Biochemist: The target is a bacterial DUF2188 domain-containing protein: MSGKNQWVVRNGDKWGVRGEGNDRLTSVHDTQQEAFERARDIARNQGSEVLIQGEDGKIRERNSYGKDPFPPPG

The starting minibinder is: MSLKDFEVKKSVKRGKKEIRAFIRLKKGNKELKVRAIRPKSPNERYIEIHHIVNEDISNEEFLILPRLTKKEIYKLLQ

A model of the two together, with the target as the first chain:
């Protein structure tokens, strides 16, 4: 991992994207899917993870985008 | 909490372009699904690992569960 993990969080009737440790949302989106797509793009570009809140505010999904730690066997 | 507490199902599909692995942990109503993709392309040396839990899994449980499955996922992807 080389960048901050990205969080998809509920924000009122909308959904926000926030870098881990940041006080402010990076962006706000109308749907969870739109917020996830933004967070996923960030995490893919920097090799980090996306953590996604469900409707109940609990973490429901965690997606990792990192380098293969094993050489290919062939 | 340990993998012994769960009913575990595992599968792997070794395709031409990628390896896909799946693990499901289930205990009563609690369920964790892990899906992983390891591309075989020399230009795409990434692993994508997705952990998805249902609402019966607490945040504390979710923070621990990916650690429990990591070794098995990497074993399936080799």
């Amino acid at each position: 991992m080389s960048g901050k993990n990205q969080w998809v969080v509920r924000n009122g009737d909308k959904w926000g994207v926030r870098g881990e440790g940041n006080d402010r949302l990076t962006s706000v989106h109308d749907t969870q899917q739109e917020a996830f797509e933004r967070a996923r793009d960030i995490a893919r570009n920097q090799g980090s993870e996306v953590l996604i809140q469900g409707e109940d505010g609990k973490i429901r999904e965690r997606n990792s985008y990192g380098k293969d730690p094993f050489p290919p066997p062939g | 909490m340990s993998l012994k507490d769960f009913e575990v199902k595992k599968s792997v599909k070794r395709g031409k372009k990628e390896i896909r692995a799946f693990i499901r942990l289930k205990k009563g109503n609690k369920e964790l699904k892990v899906r992983a993709i390891r591309p075989k392309s020399p230009n795409e040396r990434y692993i994508e690992i997705h952990h998805i839990v249902n609402e019966d899994i607490s945040n504390e449980e979710f923070l621990i569960l990916p650690r429990l499955t990591k070794k098995e996922i990497y074993k399936l992807l080799q």

Every structure and change in binding discussed here is a computational prediction rather than an observation.

Would swapping the binder's asparagine 59 to aspartate likely compromise its hold on the target?

Structural biologist: Unlikely; the hold is predicted to tighten, and this mutant becomes the baseline. In the binder's helix, Asn59 rests against target Lys58 and Ile59 and hydrogen-bonds to the latter's backbone, whereas aspartate only grazes both. Contacts also shift around target Asp68, but none of this clearly explains the gain.

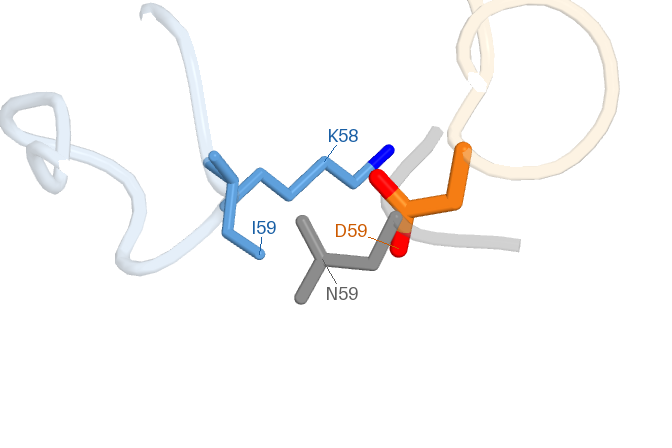
Asparagine 59 to aspartate, with the old side chain gray, the new one orange, and target Lys58 and Ile59 blue. Throughout, dashed lines are the polar contacts of just the one model drawn; the description keeps to bonds found in a majority of the models.

Biochemist: Is binding gained or reduced with histidine 51 to phenylalanine?

Structural biologist: Reduced, in the prediction. Either residue, in the binder's fourth strand, pairs its backbone with target Arg62, and phenylalanine also leans against that arginine. Elsewhere, binder Tyr46 loses contact with target Asp68 and Pro69 while other contacts form, so the cause is unclear.

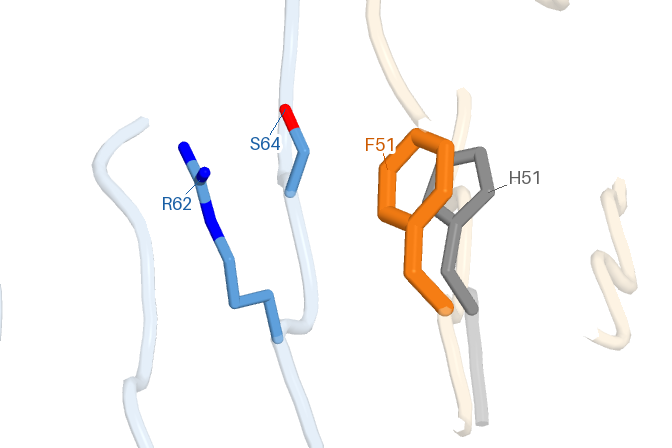
Histidine 51 to phenylalanine, beside target Arg62 and Ser64.

Biochemist: What are tyrosine 46 to lysine, glutamate 48 to aspartate and glutamate 55 to tyrosine together likely to do to binding?

Structural biologist: They're expected to diminish it. Binder Tyr46 lies against target Gly66, Asp68 and Pro69, a stretch the lysine only skims. Binder Asp48 keeps the salt bridge to target Arg44, and Tyr55 adds a hydrogen bond from its backbone to target Arg60. Losing the ring at 46 may matter, but no swap is isolated.

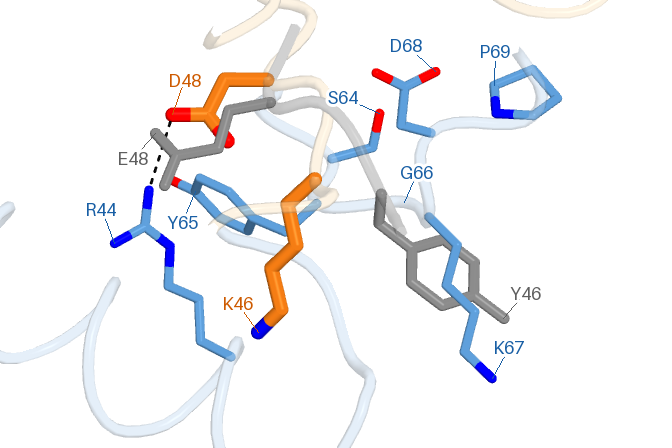
Tyrosine 46 to lysine and glutamate 48 to aspartate, with target Arg44 and Ser64 through Pro69.

Biochemist: Suppose histidine 50 to tyrosine were present. Would this become a poorer binder?

Structural biologist: Yes, a poorer one, as modelled. On the fourth strand, His50 hydrogen-bonds to target Asn63 and sits against both it and Tyr65. Tyrosine keeps only the packing against Asn63, suggesting that the smaller imidazole places its polar atoms better here.

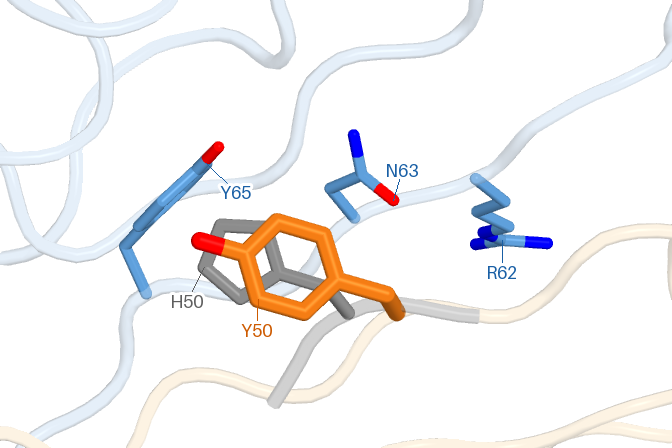
Histidine 50 to tyrosine, near target Arg62, Asn63 and Tyr65.

Biochemist: What's the binding verdict on glutamate 48 to asparagine?

Structural biologist: Unfavorable: weaker predicted binding. Asparagine still touches target Tyr65, but a neutral amide cannot replace glutamate's salt bridge to target Arg44. Binder His50 also loses its contact with Tyr65. Giving up the charge pair with nothing in return is a plausible cause.

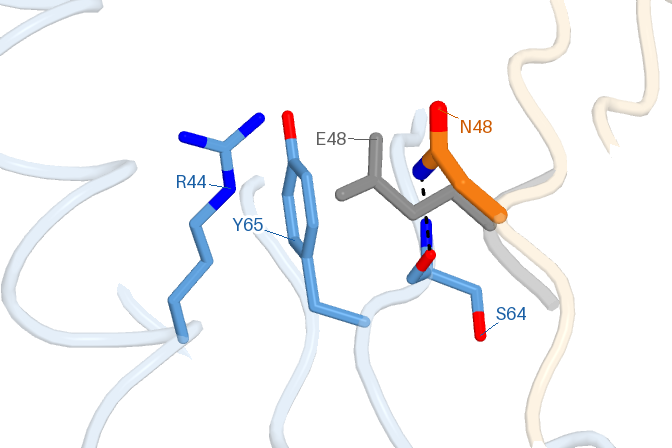
Glutamate 48 to asparagine, with target Arg44, Ser64 and Tyr65.

Biochemist: Would isoleucine 52 to valine, glutamate 55 to proline and proline 66 to threonine likely compromise the hold?

Structural biologist: Unlikely; the computed hold tightens greatly, and all three enter the baseline. Binder Val52 touches target Glu61 as isoleucine does. In the loop, Glu55 only brushes target Arg60, whereas Pro55 settles against it and makes a backbone hydrogen bond to target Lys58. Binder Pro66 has no stable partner, but Thr66 contacts and hydrogen-bonds to target Arg62. Proline may stiffen the loop, and removing one may steady the helix, though the credit can't be divided.

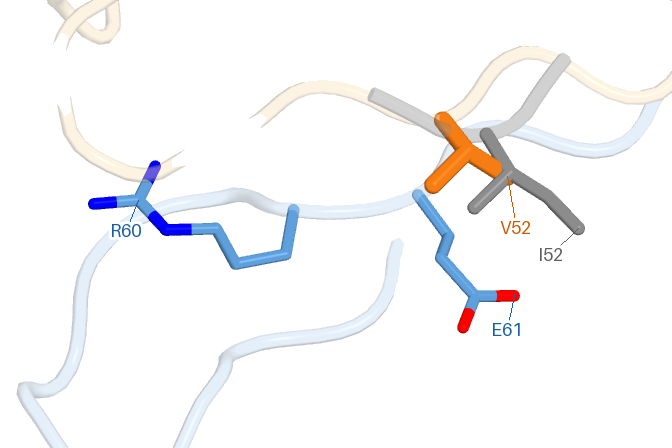
Isoleucine 52 to valine, beside target Arg60 and Glu61.

Biochemist: Is binding gained or reduced with arginine 45 to tyrosine?

Structural biologist: Sharply reduced, by prediction. From a binder loop, Arg45 forms a salt bridge with target Asp68, lies against Pro72 and hydrogen-bonds to the backbone of Phe70. Tyrosine retains only the backbone pairing with Asp68. This acidic spot seems to suit a long, positively charged hydrogen-bond donor.

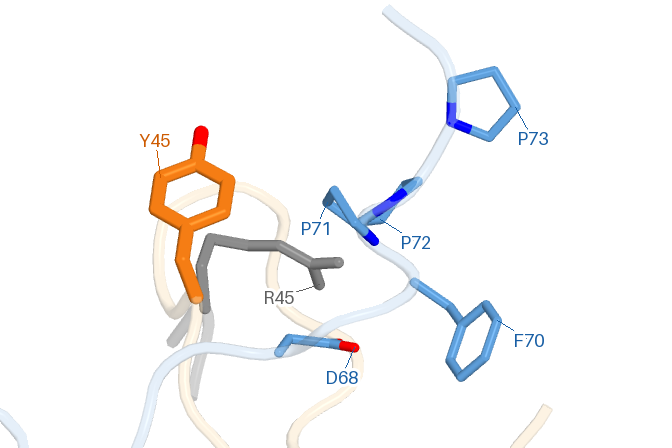
Arginine 45 to tyrosine, with target Asp68 and Phe70 through Pro73.

Biochemist: What are serine 41 to aspartate, aspartate 59 to asparagine and threonine 66 to lysine likely to do?

Structural biologist: Diminish predicted binding severely. The mutant can't be placed reliably on the target, so its contacts are unknown. In the baseline, loop residue Ser41 has no lasting target contact, while Asp59 hydrogen-bonds to the backbone of target Ile59, and Thr66 to target Arg62. Lysine might repel that arginine, and the swap at 59 undoes an earlier gain, but neither can be singled out.

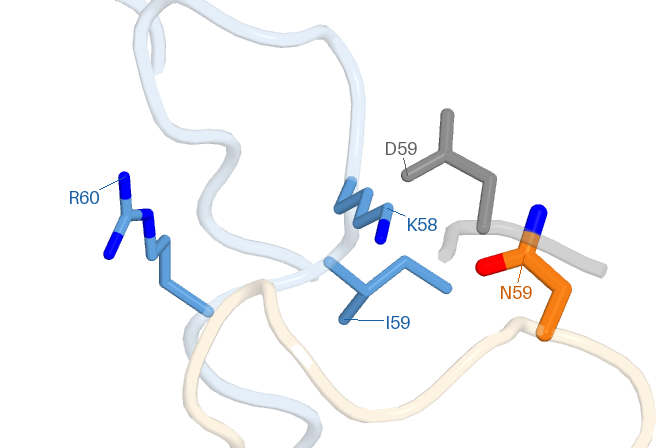
Aspartate 59 to asparagine, near target Lys58, Ile59 and Arg60.

Biochemist: Suppose glutamate 48 to asparagine were present in the current baseline. Would it bind more poorly?

Structural biologist: Yes, far more poorly, according to the prediction. The swap removes the charge that pairs with target Arg44, and this time no dependable bound arrangement emerges. That fits a useful salt bridge, although I can't say what the asparagine touches.

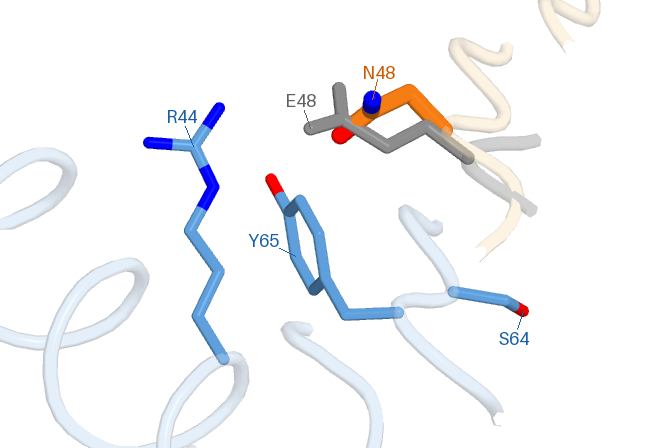
Glutamate 48 to asparagine, laid onto the earlier design's pose beside target Arg44, Ser64 and Tyr65.

Biochemist: What's the verdict on valine 53 to alanine?

Structural biologist: Favorable: stronger modelled binding, so alanine joins the baseline. This strand position keeps its backbone pairing with target Arg60 but gives up valine's packing there. Meanwhile binder Phe62 gains contact with Arg60, and binder His51 adds a hydrogen bond to the backbone of target Arg62. A smaller side chain may let its neighbors settle closer.

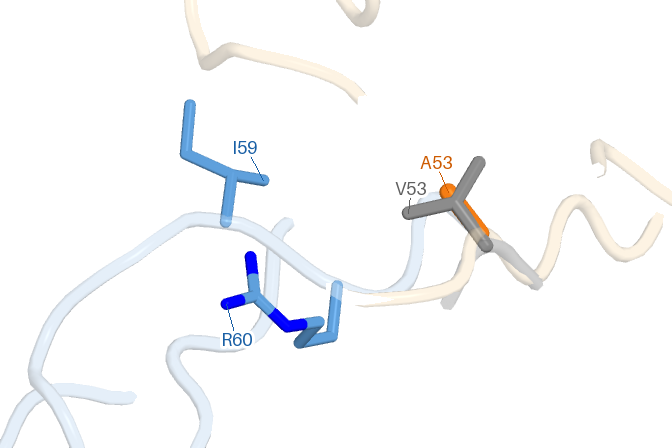
Valine 53 to alanine, beside target Ile59 and Arg60.

Biochemist: Would valine 52 to leucine, alanine 53 to isoleucine and lysine 70 to glutamate likely compromise the hold?

Structural biologist: Yes, the predicted hold weakens greatly. Binder Leu52 still touches target Glu61, and Ile53 restores bulk against target Arg60. In the helix, Lys70's salt bridge to target Glu49 gives way to two neighboring negative charges, and binder Arg67 ends up near target Arg62. Repulsion plausibly contributes, perhaps alongside crowding at 53.

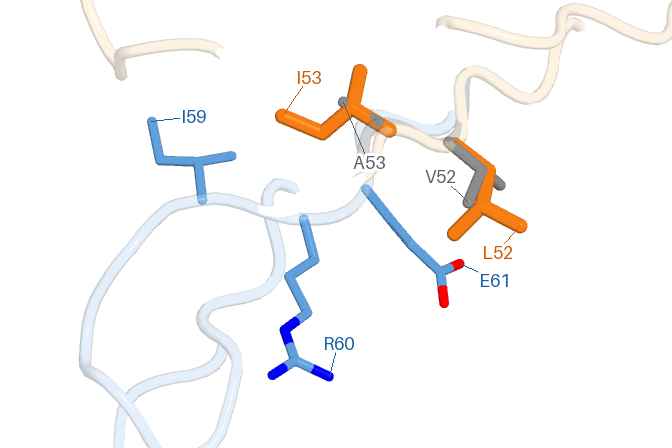
Valine 52 to leucine and alanine 53 to isoleucine, with target Ile59, Arg60 and Glu61.

Biochemist: Is binding gained or reduced with proline 39 to glutamine, glutamate 48 to arginine and phenylalanine 62 to histidine?

Structural biologist: Heavily reduced, as computed, with no trustworthy placement to read contacts from. In the baseline, binder Pro39 hardly reaches target Asp68, Glu48 pairs with target Arg44, and Phe62 covers target Ile59 through Arg62. Arginine at 48 could repel Arg44, and histidine offers a smaller, more polar ring, but their shares are unresolved.

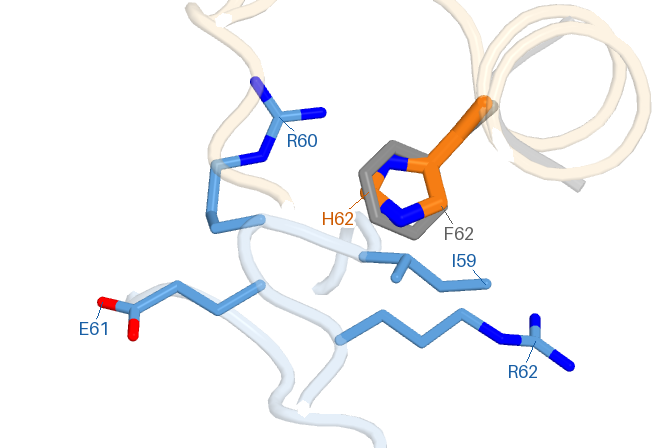
Phenylalanine 62 to histidine, with target Ile59 through Arg62.

Biochemist: What's lysine 70 to arginine likely to do to binding?

Structural biologist: It's predicted to diminish it. The salt bridge to target Glu49 survives, but the new arginine sits close to the positive charge of target Arg62, and binder His51 loses a hydrogen bond to that residue's backbone. Lysine seems to reach the acid with less repulsion.

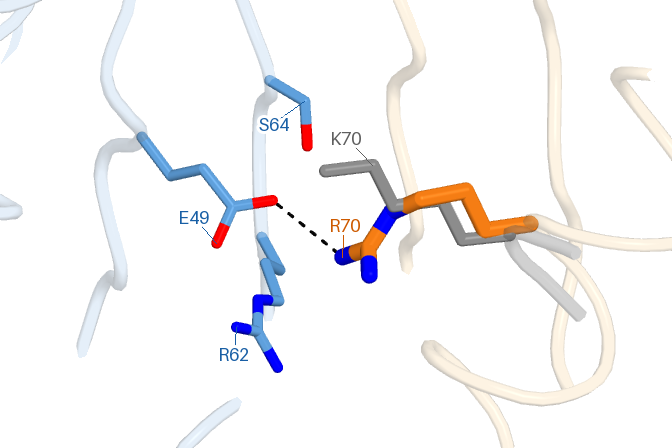
Lysine 70 to arginine, near target Glu49, Arg62 and Ser64.

Biochemist: Suppose arginine 38 to lysine, arginine 45 to glutamate and isoleucine 47 to methionine were present. Would the binder be poorer?

Structural biologist: Yes, it's expected to be. Binder Arg38, on the third strand, and Arg45 both form salt bridges with target Asp68. Lys38 finds no steady partner, and Glu45 merely rests against target Lys67. Met47 keeps the backbone pairing with target Gly66 but loses isoleucine's contacts with target Asp68 and Phe70. All three shed contacts, so any could contribute.

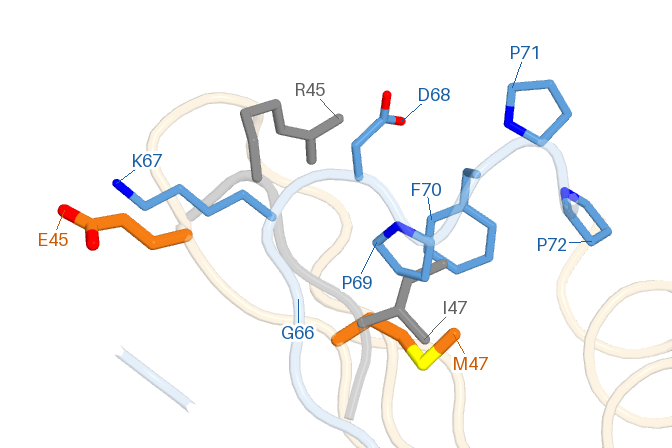
Isoleucine 47 to methionine and arginine 45 to glutamate, along target Gly66 through Pro72.

Biochemist: What's the verdict on arginine 45 to tyrosine, now with Ala53 in place?

Structural biologist: Unfavorable: much weaker predicted binding again. The backbone bond to target Asp68 persists, but the salt bridge and the packing against Asp68 and Pro72 vanish. Backbone pairing alone apparently cannot stand in for the arginine side chain.

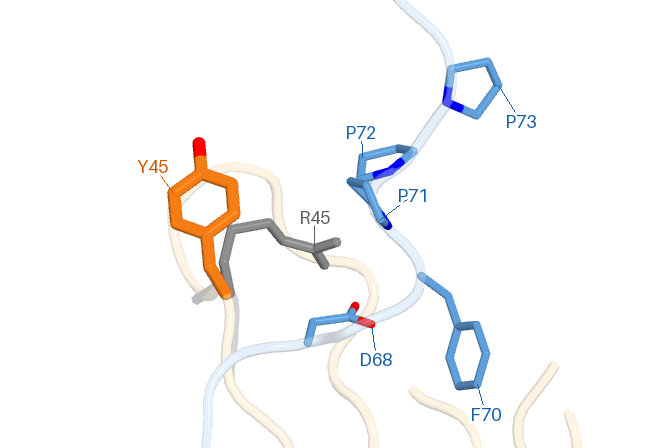
Arginine 45 to tyrosine, beside target Asp68 and Phe70 through Pro73.

Biochemist: Would glutamate 48 to isoleucine, histidine 51 to tryptophan and isoleucine 57 to lysine likely compromise the hold?

Structural biologist: Unlikely; the modelled hold stays about the same, and the baseline stands. Binder Ile48 keeps contact with target Tyr65 but loses the bridge to Arg44. Trp51 gives up one hydrogen bond yet spreads across target Arg62, Asn63 and Ser64. Loop position 57 stays marginal, brushing target Lys58 instead of Arg60. The broader packing, or a new hydrogen bond from binder His50 to target Glu61, may offset the lost bridge.

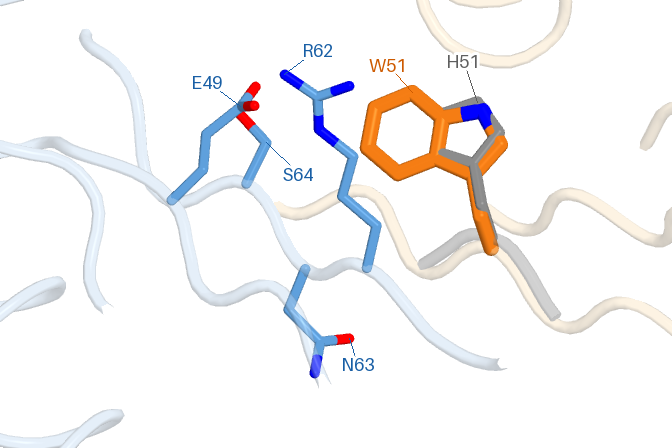
Histidine 51 to tryptophan, with target Glu49, Arg62, Asn63 and Ser64.

Biochemist: Is binding gained or reduced with tyrosine 46 to asparagine?

Structural biologist: Neither; predicted binding is essentially unchanged, so tyrosine stays. In this baseline, binder Tyr46 only skims target Gly66 through Asp68. Asparagine hydrogen-bonds to the backbones of target Tyr65 and Gly66 and nestles against Gly66 and Lys67, while binder Lys40 loses target Pro73. The added bonds bring no evident benefit.

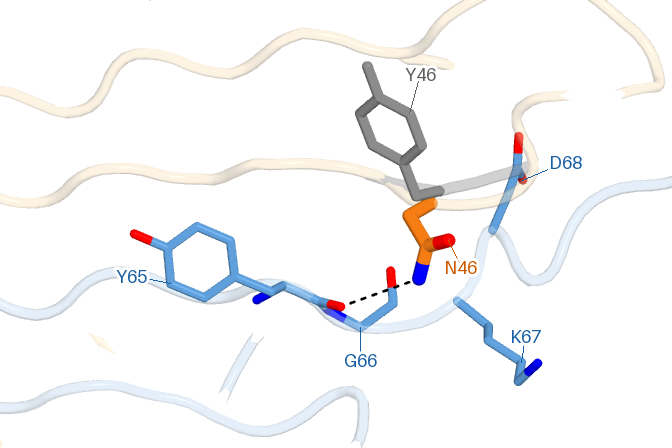
Tyrosine 46 to asparagine, along target Tyr65 through Asp68.

Biochemist: Which design comes out best overall?

Structural biologist: This one: MSLKDFEVKKSVKRGKKEIRAFIRLKKGNKELKVRAIRPKSPNERYIEIHHVANPDISDEEFLILTRLTKKEIYKLLQ

It carries isoleucine 52 to valine, valine 53 to alanine, glutamate 55 to proline, asparagine 59 to aspartate and proline 66 to threonine. It is predicted to bind far better than the start, with a confidently modelled interface.

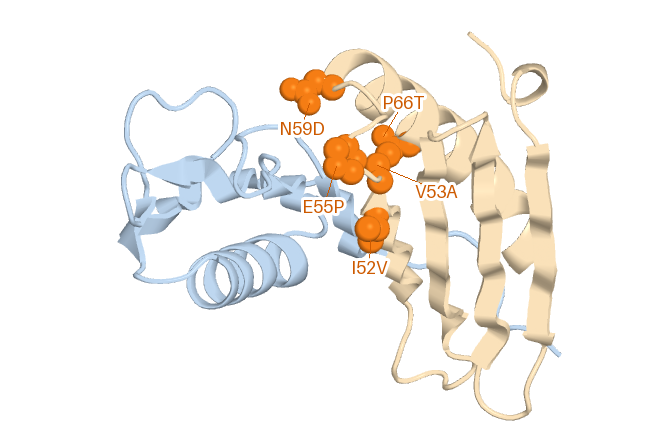
The whole final complex, with the target pale blue, the binder pale orange and side chains that differ from the start as orange spheres.

Biochemist: So what does this target want from a binder?

Structural biologist: The predictions favor a strand whose positions 47, 49, 51 and 53 pair backbones with target Gly66, Ser64, Arg62 and Arg60. Along it, they prefer a small residue at 53, and histidine over tyrosine at 50 or phenylalanine at 51.

Around that strand, they favor complementary charges: binder Arg38 and Arg45 at target Asp68, binder Lys70 at target Glu49, and binder Glu48 at target Arg44. The favored helix has Asp59 beside target Ile59, an aromatic Phe62 across the target strand, and Thr66 hydrogen-bonding to target Arg62, though the gain with Thr66 is shared with Val52 and Pro55.

They argue against tyrosine at 45, like charges near target Glu49 or Arg62, and dropping the acid at 48 without compensating contacts.